Engineer: The target is a ferredoxin from Chromatiaceae: MPKANITFDDIGKTVSVPAGTRVIEVSEQIGAGIMYGCREGDCGTCMMHVLEGRNNLTEPSVLEEKVLRENMANGQDRLACQAQILGDCRIKPA

The starting antibody Fv, numbered sequentially along each chain, is: VH: EVQLLESGGGLVQPGGSLRLSCAASGFTVSGNDMSWVRQAPGKGLELVSDIENDGNTYATYYSDSVKDRFTISRDDSKNTLYLQMNSLRAEDTAVYYCTVRYWTTFDYWGQGTLVTVSS VL: DIQLTQSPSSLSASVGDRVTITCRASQSVIKNGINRLHWYQQKPGKAPKLLIYRASVLQSGVPSRFSGSGSGTDFTLTISSLQPEDFATYYCQHFLSMPVTFGGGTKVEIK

The two are predicted to dock like this:
Amino acid sequence: MPKANITFDDIGKTVSVPAGTRVIEVSEQIGAGIMYGCREGDCGTCMMHVLEGRNNLTEPSVLEEKVLRENMANGQDRLACQAQILGDCRIKPA
Amino acid sequence: EVQLLESGGGLVQPGGSLRLSCAASGFTVSGNDMSWVRQAPGKGLELVSDIENDGNTYATYYSDSVKDRFTISRDDSKNTLYLQMNSLRAEDTAVYYCTVRYWTTFDYWGQGTLVTVSS
Amino acid sequence: DIQLTQSPSSLSASVGDRVTITCRASQSVIKNGINRLHWYQQKPGKAPKLLIYRASVLQSGVPSRFSGSGSGTDFTLTISSLQPEDFATYYCQHFLSMPVTFGGGTKVEIK
């Protein structure tokens, strides 16, 4: 499987993961600071800033976009429980 | 609440220059994609320029009608978007709107600033 | 470049009428199963306001008399019961890829 590097800027850690891995799963594995509640994309608790490589994440679904808008997200914010890693990116918790 | 306030418009002769500013409040310019959209009097809407923020680089887009004459930029410390307009032509006469782009939509718009290019 | 053709260019209607506005794209605006077609309202002297995104999703605060439908190349904005505050020009917009383009607009006048 192709691998991609994701950097968690809040803790200064970069990990290599298989493409398609959800950001929240990596965050849990390495003890990064992304909070979560529902993990279903319903609540916005896992919102993160995508600092670099936002086109290297899967595009938001209609549901994710609606939740982001309801939570007053910045234009480059994503839900870590929904975003899957396709290429190199750098993020931090919102 | 999100607010965008454009300034710097006015009357200018062909070949002249203007710099438009867009002061943002209620969100950070650095966390968003930003655009300039213009509307000539009595006409429709045209994307002029767009600036994406992807970390250390900012991908920019310019419509063919303004390439090499206009420059989009931002100053994160002032939470402000700019459009430098050089070599102005009569066909650049329009109301210029500052916008926040959310993925594929333009969600927040300023009230616009009028640029008139006339002898 | 993707061209958006709106029809009609203008119309006059009475309060309470059902109004239908169409937007046709020169090629499909679907990417990853999502219609990248949006609708805006612009009242005289004001900036445009987002009404509907992704063809059919109402933006927060938009009255339920507005609806959007269609897919691919053919899209419709409907106002089910026209109100006096709805006279405006309506624009469709795509963002499949750069350049972003807008339709030519449909002016709705109340008679």

Analyst: All structures and binding outcomes here are computed predictions, not measurements.

Engineer: The first step pairs heavy-chain Y102F with light-chain I34K. Y102, in CDR-H3, rests against target R69 and G75, while I34, in CDR-L1, grazes target P60. Say whether the pair raises predicted binding.

Analyst: It doesn't; predicted binding is flat, so the starting design stays. F102 adds target E65 and L68, and K34 meets target S61. A salt bridge to target E59 passes from light-chain K31 to light-chain R54, so gains and losses may cancel.

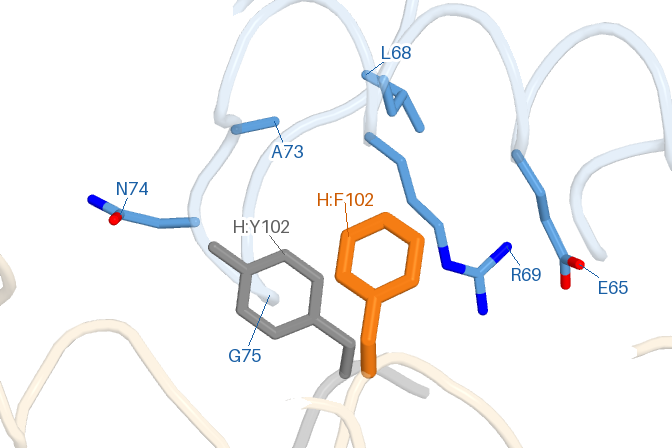
Heavy-chain Y102F, with the old side chain gray, the new one orange, and target residues including E65, L68 and R69 blue. Here and below, any dashes link polar atoms that lie close in one sampled model; the description keeps to bonds found in a majority of the models.

Engineer: Heavy-chain N32, in CDR-H1, touches target N74 and hydrogen-bonds to the G75 backbone. Heavy-chain N53, in CDR-H2, skims target Q76. How does N32Y/N53T stack up against the starting design?

Analyst: Roughly level in the prediction, so neither substitution is kept. T53 hydrogen-bonds to Q76, while Y32 holds N74 but loses the G75 bond, plausibly an even trade.

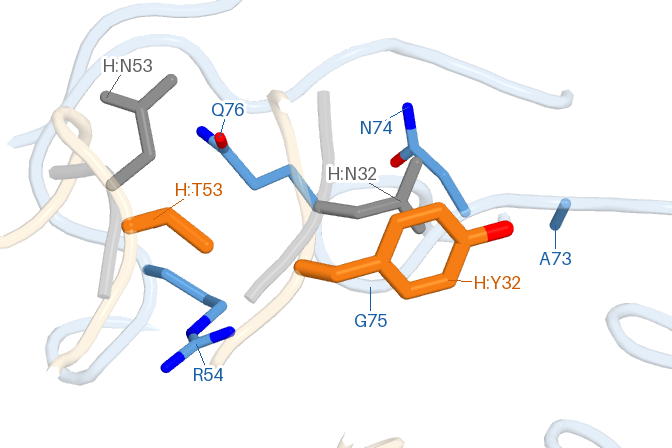
Heavy-chain N32Y/N53T beside target N74, G75 and Q76.

Engineer: Heavy-chain T28 just reaches target N74, and heavy-chain G55 shares a backbone hydrogen bond with target L51. Would T28S/G55V strengthen the grip?

Analyst: No, the predicted grip weakens. No reliable pose emerges to explain why, though valine may resist a loop conformation that glycine allows.

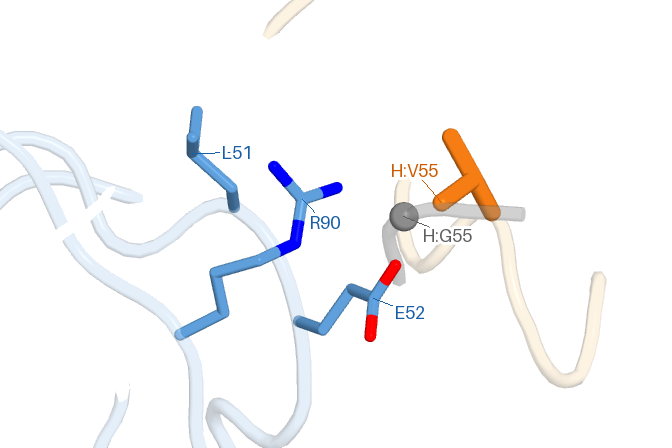
Heavy-chain G55V near target L51, E52 and R90.

Engineer: In CDR-H3, heavy-chain Y102 lies against target R69 and G75, and heavy-chain W103 against target P60 and E65. Should Y102F/W103L be considered a gain-of-binding variant?

Analyst: Yes, it gains predicted binding and becomes the best design so far. F102 spreads over target L68, R69, A73, N74 and G75, while L103 keeps both of tryptophan's partners. Y102F brings no gain in its earlier pairing, so a smaller neighbor may help the ring settle.

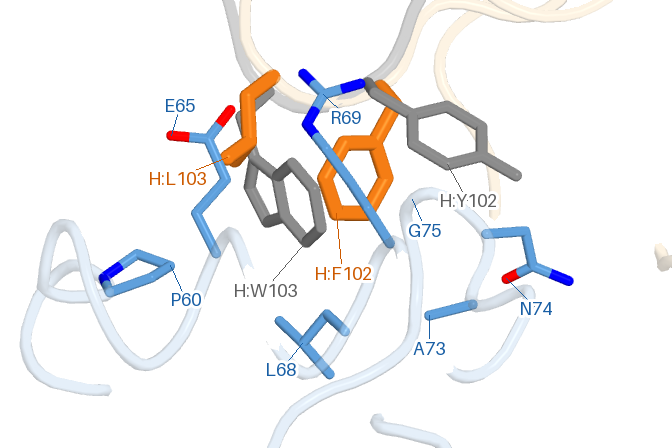
Heavy-chain Y102F/W103L with target P60, E65, L68, R69 and A73 to G75.

Engineer: Heavy-chain N53 now makes a backbone hydrogen bond to target R54, and heavy-chain T104 has no stable target contact. Say what N53T/T104D does to the interaction.

Analyst: It greatly tightens the predicted interaction, and both substitutions carry forward. T53 keeps the same bond and D104 also lacks a steady partner, so the contacts don't explain the gain or show which substitution matters.

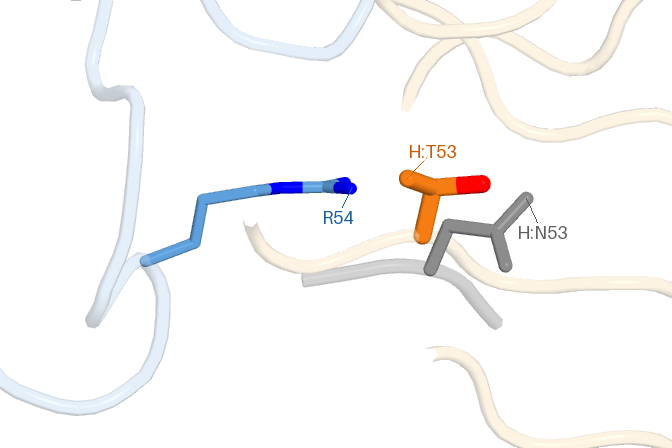
Heavy-chain N53T beside target R54.

Engineer: Heavy-chain G31 bonds backbone to backbone with target Q76, and heavy-chain L103 sits against target P60 and E65. Is G31Y/L103V expected to keep, gain or lose binding?

Analyst: It is expected to lose binding. Y31 retains the bond, touches target N74 and hydrogen-bonds to target K92, but V103 hardly reaches E65 and leaves P60. Light-chain Y53 and R54 also lose packing against E65. Valine may be too short, though either substitution could be responsible.

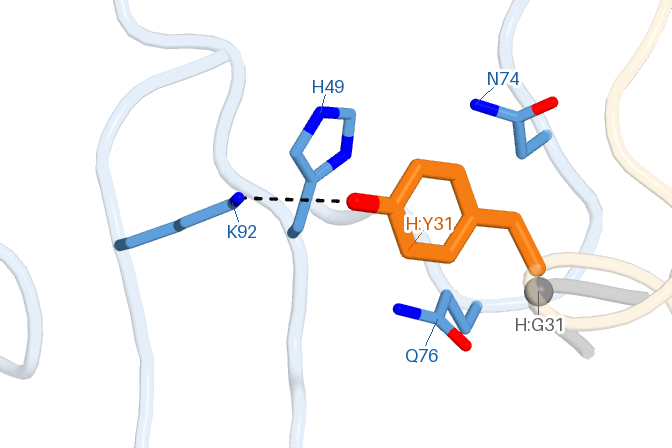
Heavy-chain G31Y with target N74, Q76 and K92.

Engineer: Heavy-chain T53 has its backbone bond to target R54, and light-chain I34 now leans on target V62. Say whether heavy-chain T53S with light-chain I34R raises binding.

Analyst: It doesn't; modelled binding is flat, and neither is adopted. R34 keeps V62, forms a salt bridge with target E59 and bonds to the target P60 backbone. S53 loses its bond, perhaps offsetting that better charge match.

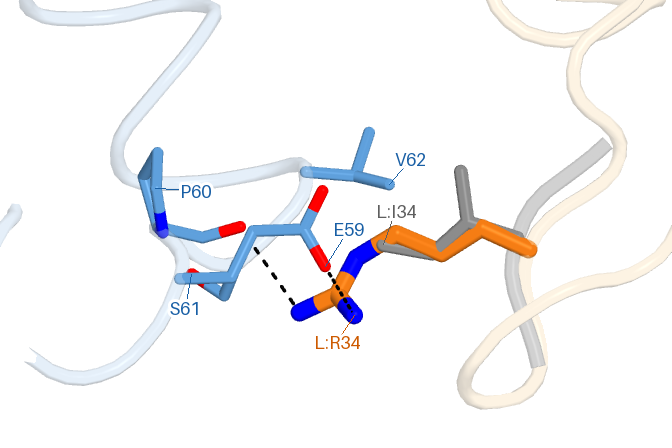
Light-chain I34R with target E59, P60 and V62.

Engineer: Light-chain R36, in CDR-L1, forms a salt bridge with target E59, while light-chain F95, in CDR-L3, has no lasting target contact. How does R36K/F95Y compare with the best design so far?

Analyst: It falls behind in predicted binding. K36 only brushes E59, Y95 finds no partner, and heavy-chain D104 ends up near the like charge of target E65. The bridge probably needs arginine's reach as well as its charge.

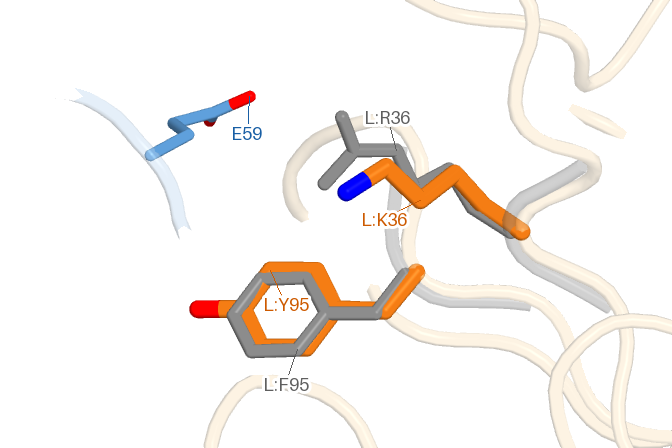
Light-chain R36K/F95Y with target E59.

Engineer: Heavy-chain G31 bonds to the target Q76 backbone, and heavy-chain T105, in CDR-H3, hydrogen-bonds to target R69. Would G31T/T105W strengthen the grip?

Analyst: No, the predicted grip is far weaker, with no trustworthy pose. Tryptophan may crowd R69 and remove its hydroxyl partner, and branched threonine may fit poorly in place of glycine.

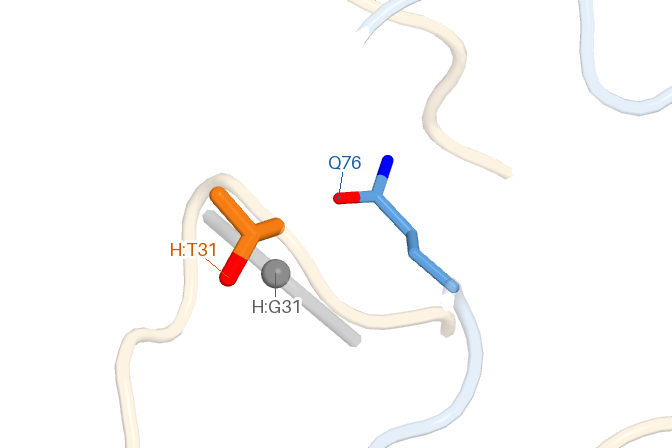
Heavy-chain G31T near target Q76.

Engineer: Heavy-chain G31K/L103W changes the glycine bonded to target Q76 and the leucine against target P60 and E65. Does it count as a gain-of-binding variant?

Analyst: No, it loses predicted binding. K31 gives up the backbone bond, W103 touches target P60 and R78, and heavy-chain F102 loses target A73 and N74. The added bulk seems to displace neighboring contacts.

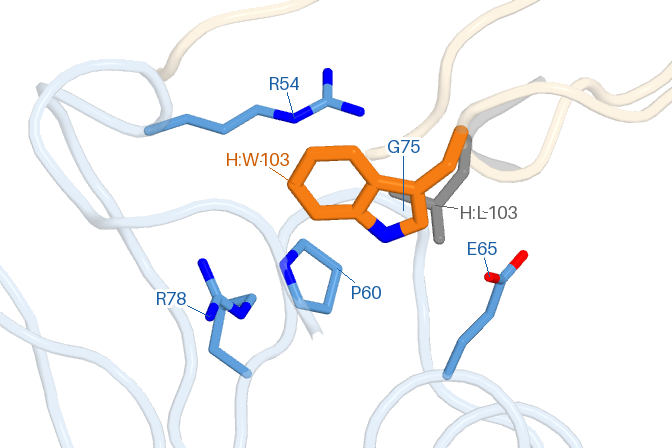
Heavy-chain L103W with target P60, E65 and R78.

Engineer: Heavy-chain F102 covers target L68, R69 and A73 to G75. Light-chain Y53, in the framework, lies against target E65 and R69. Say what heavy-chain F102Y with light-chain Y53F does to the interaction.

Analyst: It loosens the modelled interaction. F53 keeps both contacts, but Y102 loses L68 and A73, and heavy-chain G31 loses its bond to target Q76. That suggests a hydroxyl suits this partly nonpolar patch poorly.

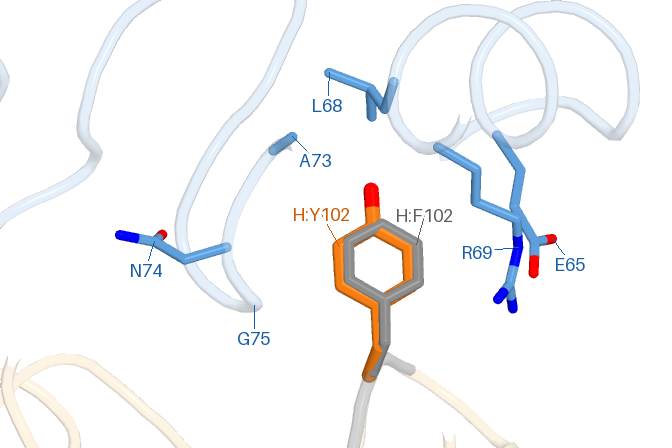
Heavy-chain F102Y with target L68, R69 and A73 to G75.

Engineer: Light-chain R54, in CDR-L2, touches target V62 and forms a salt bridge with target E65. Heavy-chain G31 has its bond to target Q76. Is heavy-chain G31E with light-chain R54Y expected to keep, gain or lose binding?

Analyst: A loss is predicted. Y54 keeps both neighbors but replaces the salt bridge with a hydrogen bond, and E31 loses the backbone bond. Either could hurt, since charge pairing and close backbone approach both suffer.

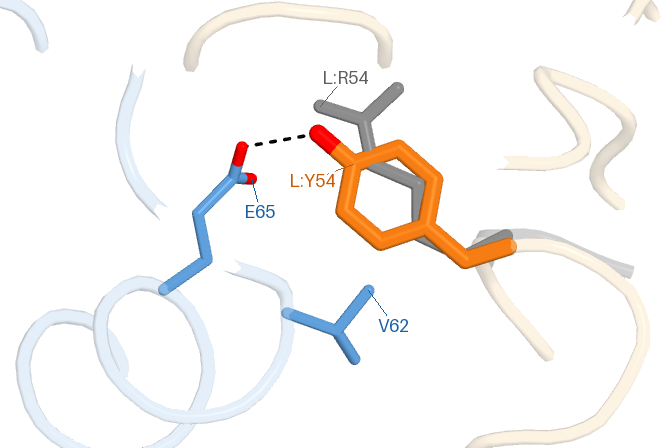
Light-chain R54Y beside target V62 and E65.

Engineer: Heavy-chain D54, in CDR-H2, touches target E52 and bonds to the backbone of target G53 and R54. Light-chain Y53 rests on target E65 and R69. Say whether heavy-chain D54W with light-chain Y53W raises binding.

Analyst: It doesn't; it lowers predicted binding. W53 adds target V62 and K66, but W54 makes only glancing contact, and heavy-chain T53 loses its backbone bond. The wider packing apparently cannot repay the disruption in CDR-H2.

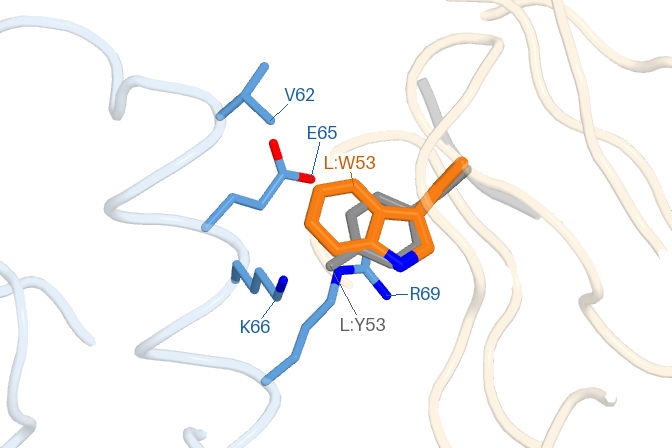
Light-chain Y53W with target V62, E65, K66 and R69.

Engineer: Heavy-chain T53E/F102T replaces the threonine bonded to target R54 and the ring covering target L68, R69 and A73 to G75. How does it stack up against the best design so far?

Analyst: Behind it, by prediction. E53 makes backbone bonds to target R54 and Q76, but heavy-chain D54 loses its bond to target R54, and T102 scarcely reaches R69. Losing the ring's broad surface is the likeliest cost.

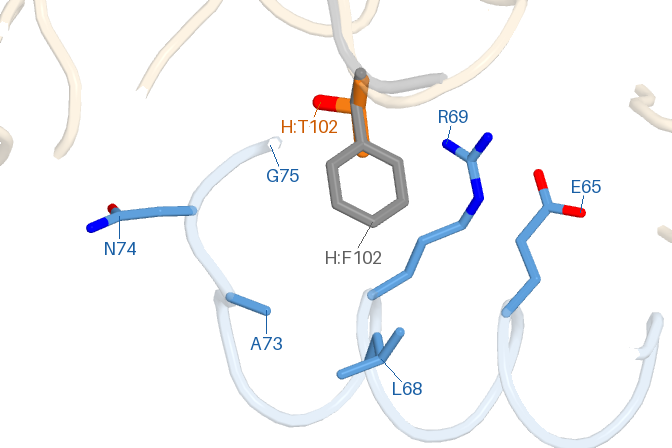
Heavy-chain F102T with target L68, R69 and A73 to G75.

Engineer: Light-chain Y53 contacts target E65 and R69, while light-chain R54 touches target V62 and pairs with E65. Would Y53K/R54K strengthen the grip?

Analyst: No, the computed grip weakens sharply, and the pose is too uncertain to read. Lysines may lack the flat surfaces these positions need, and K53 could repel target R69.

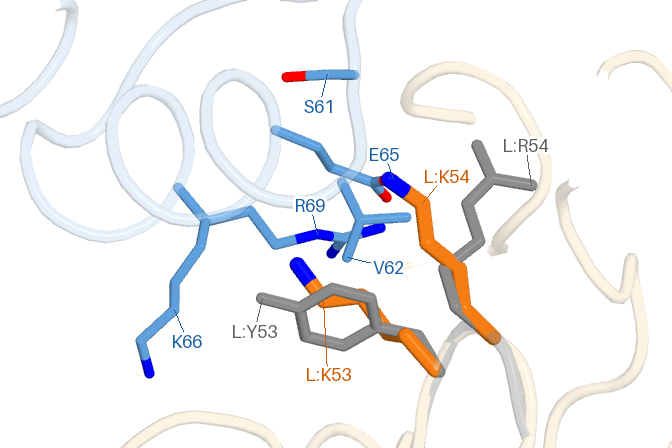
Light-chain Y53K/R54K laid onto the earlier design's pose, with target V62, E65, K66 and R69.

Engineer: Heavy-chain D54 bonds to the backbone of target G53 and R54, and light-chain I34 touches target V62. Should heavy-chain D54E with light-chain I34K be considered a gain-of-binding variant?

Analyst: Yes, it gains predicted binding, and both carry forward. K34 keeps V62, forms salt bridges with target E59 and E65, and bonds to the target P60 backbone. E54 has no steady contact and its CDR-H2 neighbors lose their backbone bonds, but heavy-chain G31 and N32 gain bonds to target G75 and N74. Lysine between two acids looks favorable, yet I34K brings no gain in the first step, so its value probably depends on the surrounding substitutions.

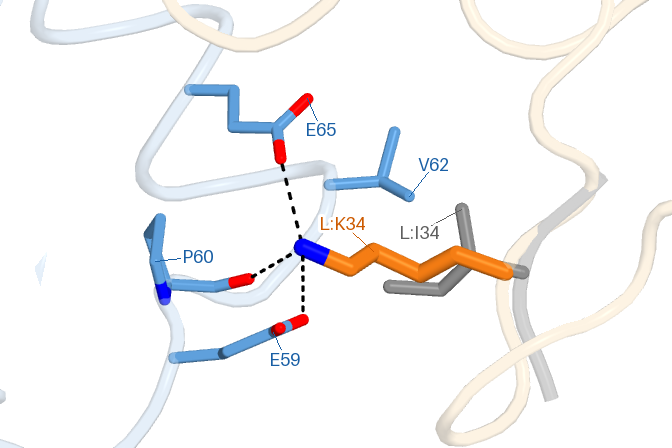
Light-chain I34K with target E59, P60, V62 and E65.

Engineer: Heavy-chain T28 grazes target N74, and heavy-chain E54 has no settled target partner. Say what T28D/E54D does to the interaction.

Analyst: It loosens the predicted interaction. D54 regains its bonds to target G53 and R54, and heavy-chain G55 rejoins target L51. However, D28 makes no steady contact, and heavy-chain G31 and N32 lose bonds to target N74, G75 and Q76. The CDR-H1 bonds may be worth more than those of CDR-H2.

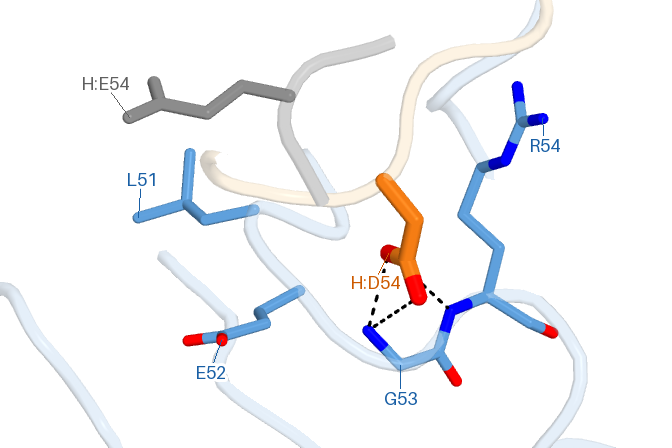
Heavy-chain E54D, with the old binder laid onto the new pose, beside target L51 to R54.

Engineer: Heavy-chain T28 still skims target N74, and light-chain V57, in CDR-L2, now rests against target K66. Is heavy-chain T28N with light-chain V57G expected to keep, gain or lose binding?

Analyst: It is expected to lose binding. Neither new residue holds a target contact, and light-chain R54 slips off target V62. Valine may support this edge by packing along the lysine's hydrocarbon chain, though T28N could contribute to the loss.

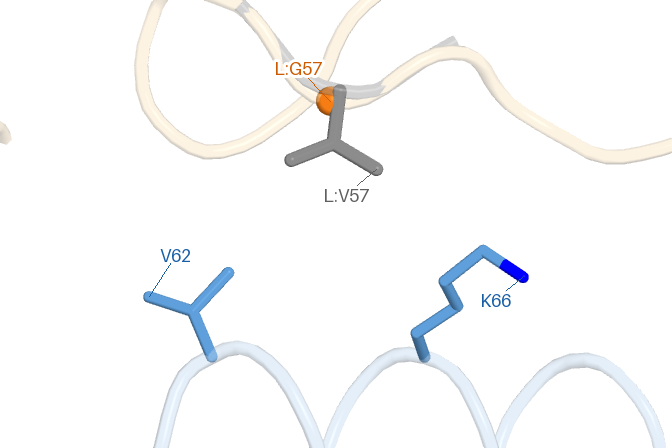
Light-chain V57G with target V62 and K66.

Engineer: Which design is best overall?

Analyst: The one with heavy-chain N53T/D54E/Y102F/W103L/T104D and light-chain I34K. It has a confidently modelled interface and is predicted to bind far better than the start: VH: EVQLLESGGGLVQPGGSLRLSCAASGFTVSGNDMSWVRQAPGKGLELVSDIETEGNTYATYYSDSVKDRFTISRDDSKNTLYLQMNSLRAEDTAVYYCTVRFLDTFDYWGQGTLVTVSS VL: DIQLTQSPSSLSASVGDRVTITCRASQSVIKNGKNRLHWYQQKPGKAPKLLIYRASVLQSGVPSRFSGSGSGTDFTLTISSLQPEDFATYYCQHFLSMPVTFGGGTKVEIK

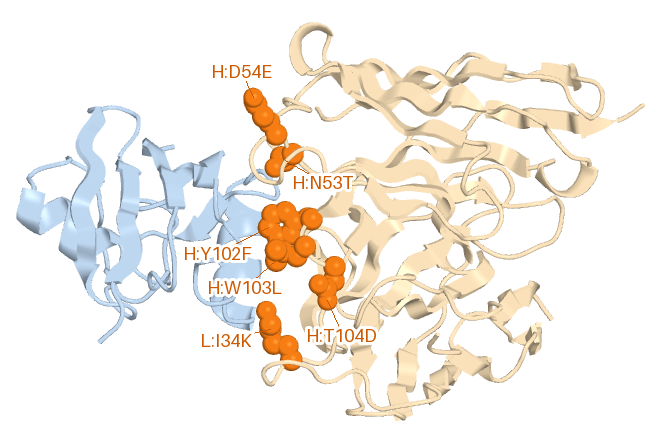
The final complex, with the target pale blue, the binder pale orange and the side chains that differ from the start as orange spheres.

Engineer: What does this target want from a binder?

Analyst: The predictions favor positive charge facing target E59 and E65, with lysine at light-chain 34 and arginines at light-chain 36 and 54. Light-chain N32 adds a hydrogen bond to E59, and light-chain V57 covers target K66.

They favor phenylalanine at heavy-chain 102 against target L68, R69 and A73 to G75, with a medium-sized leucine beside it at 103. Target R69 is also held by a hydroxyl at heavy-chain T105, an acid at heavy-chain D107 and a ring at light-chain Y53. Heavy-chain G31 and N32 hydrogen-bond along target N74 to Q76, and heavy-chain D33 pairs with target R54. Heavy-chain T53, E54 and D104 belong to favored combinations, although direct contacts don't explain their value.

The predictions discourage side chains at heavy-chain 31, tryptophan at heavy-chain 54 or 105, a small residue at heavy-chain 102, and lysine in place of the bridging arginines. Each warning comes from paired substitutions, so the blame on any single position remains an inference.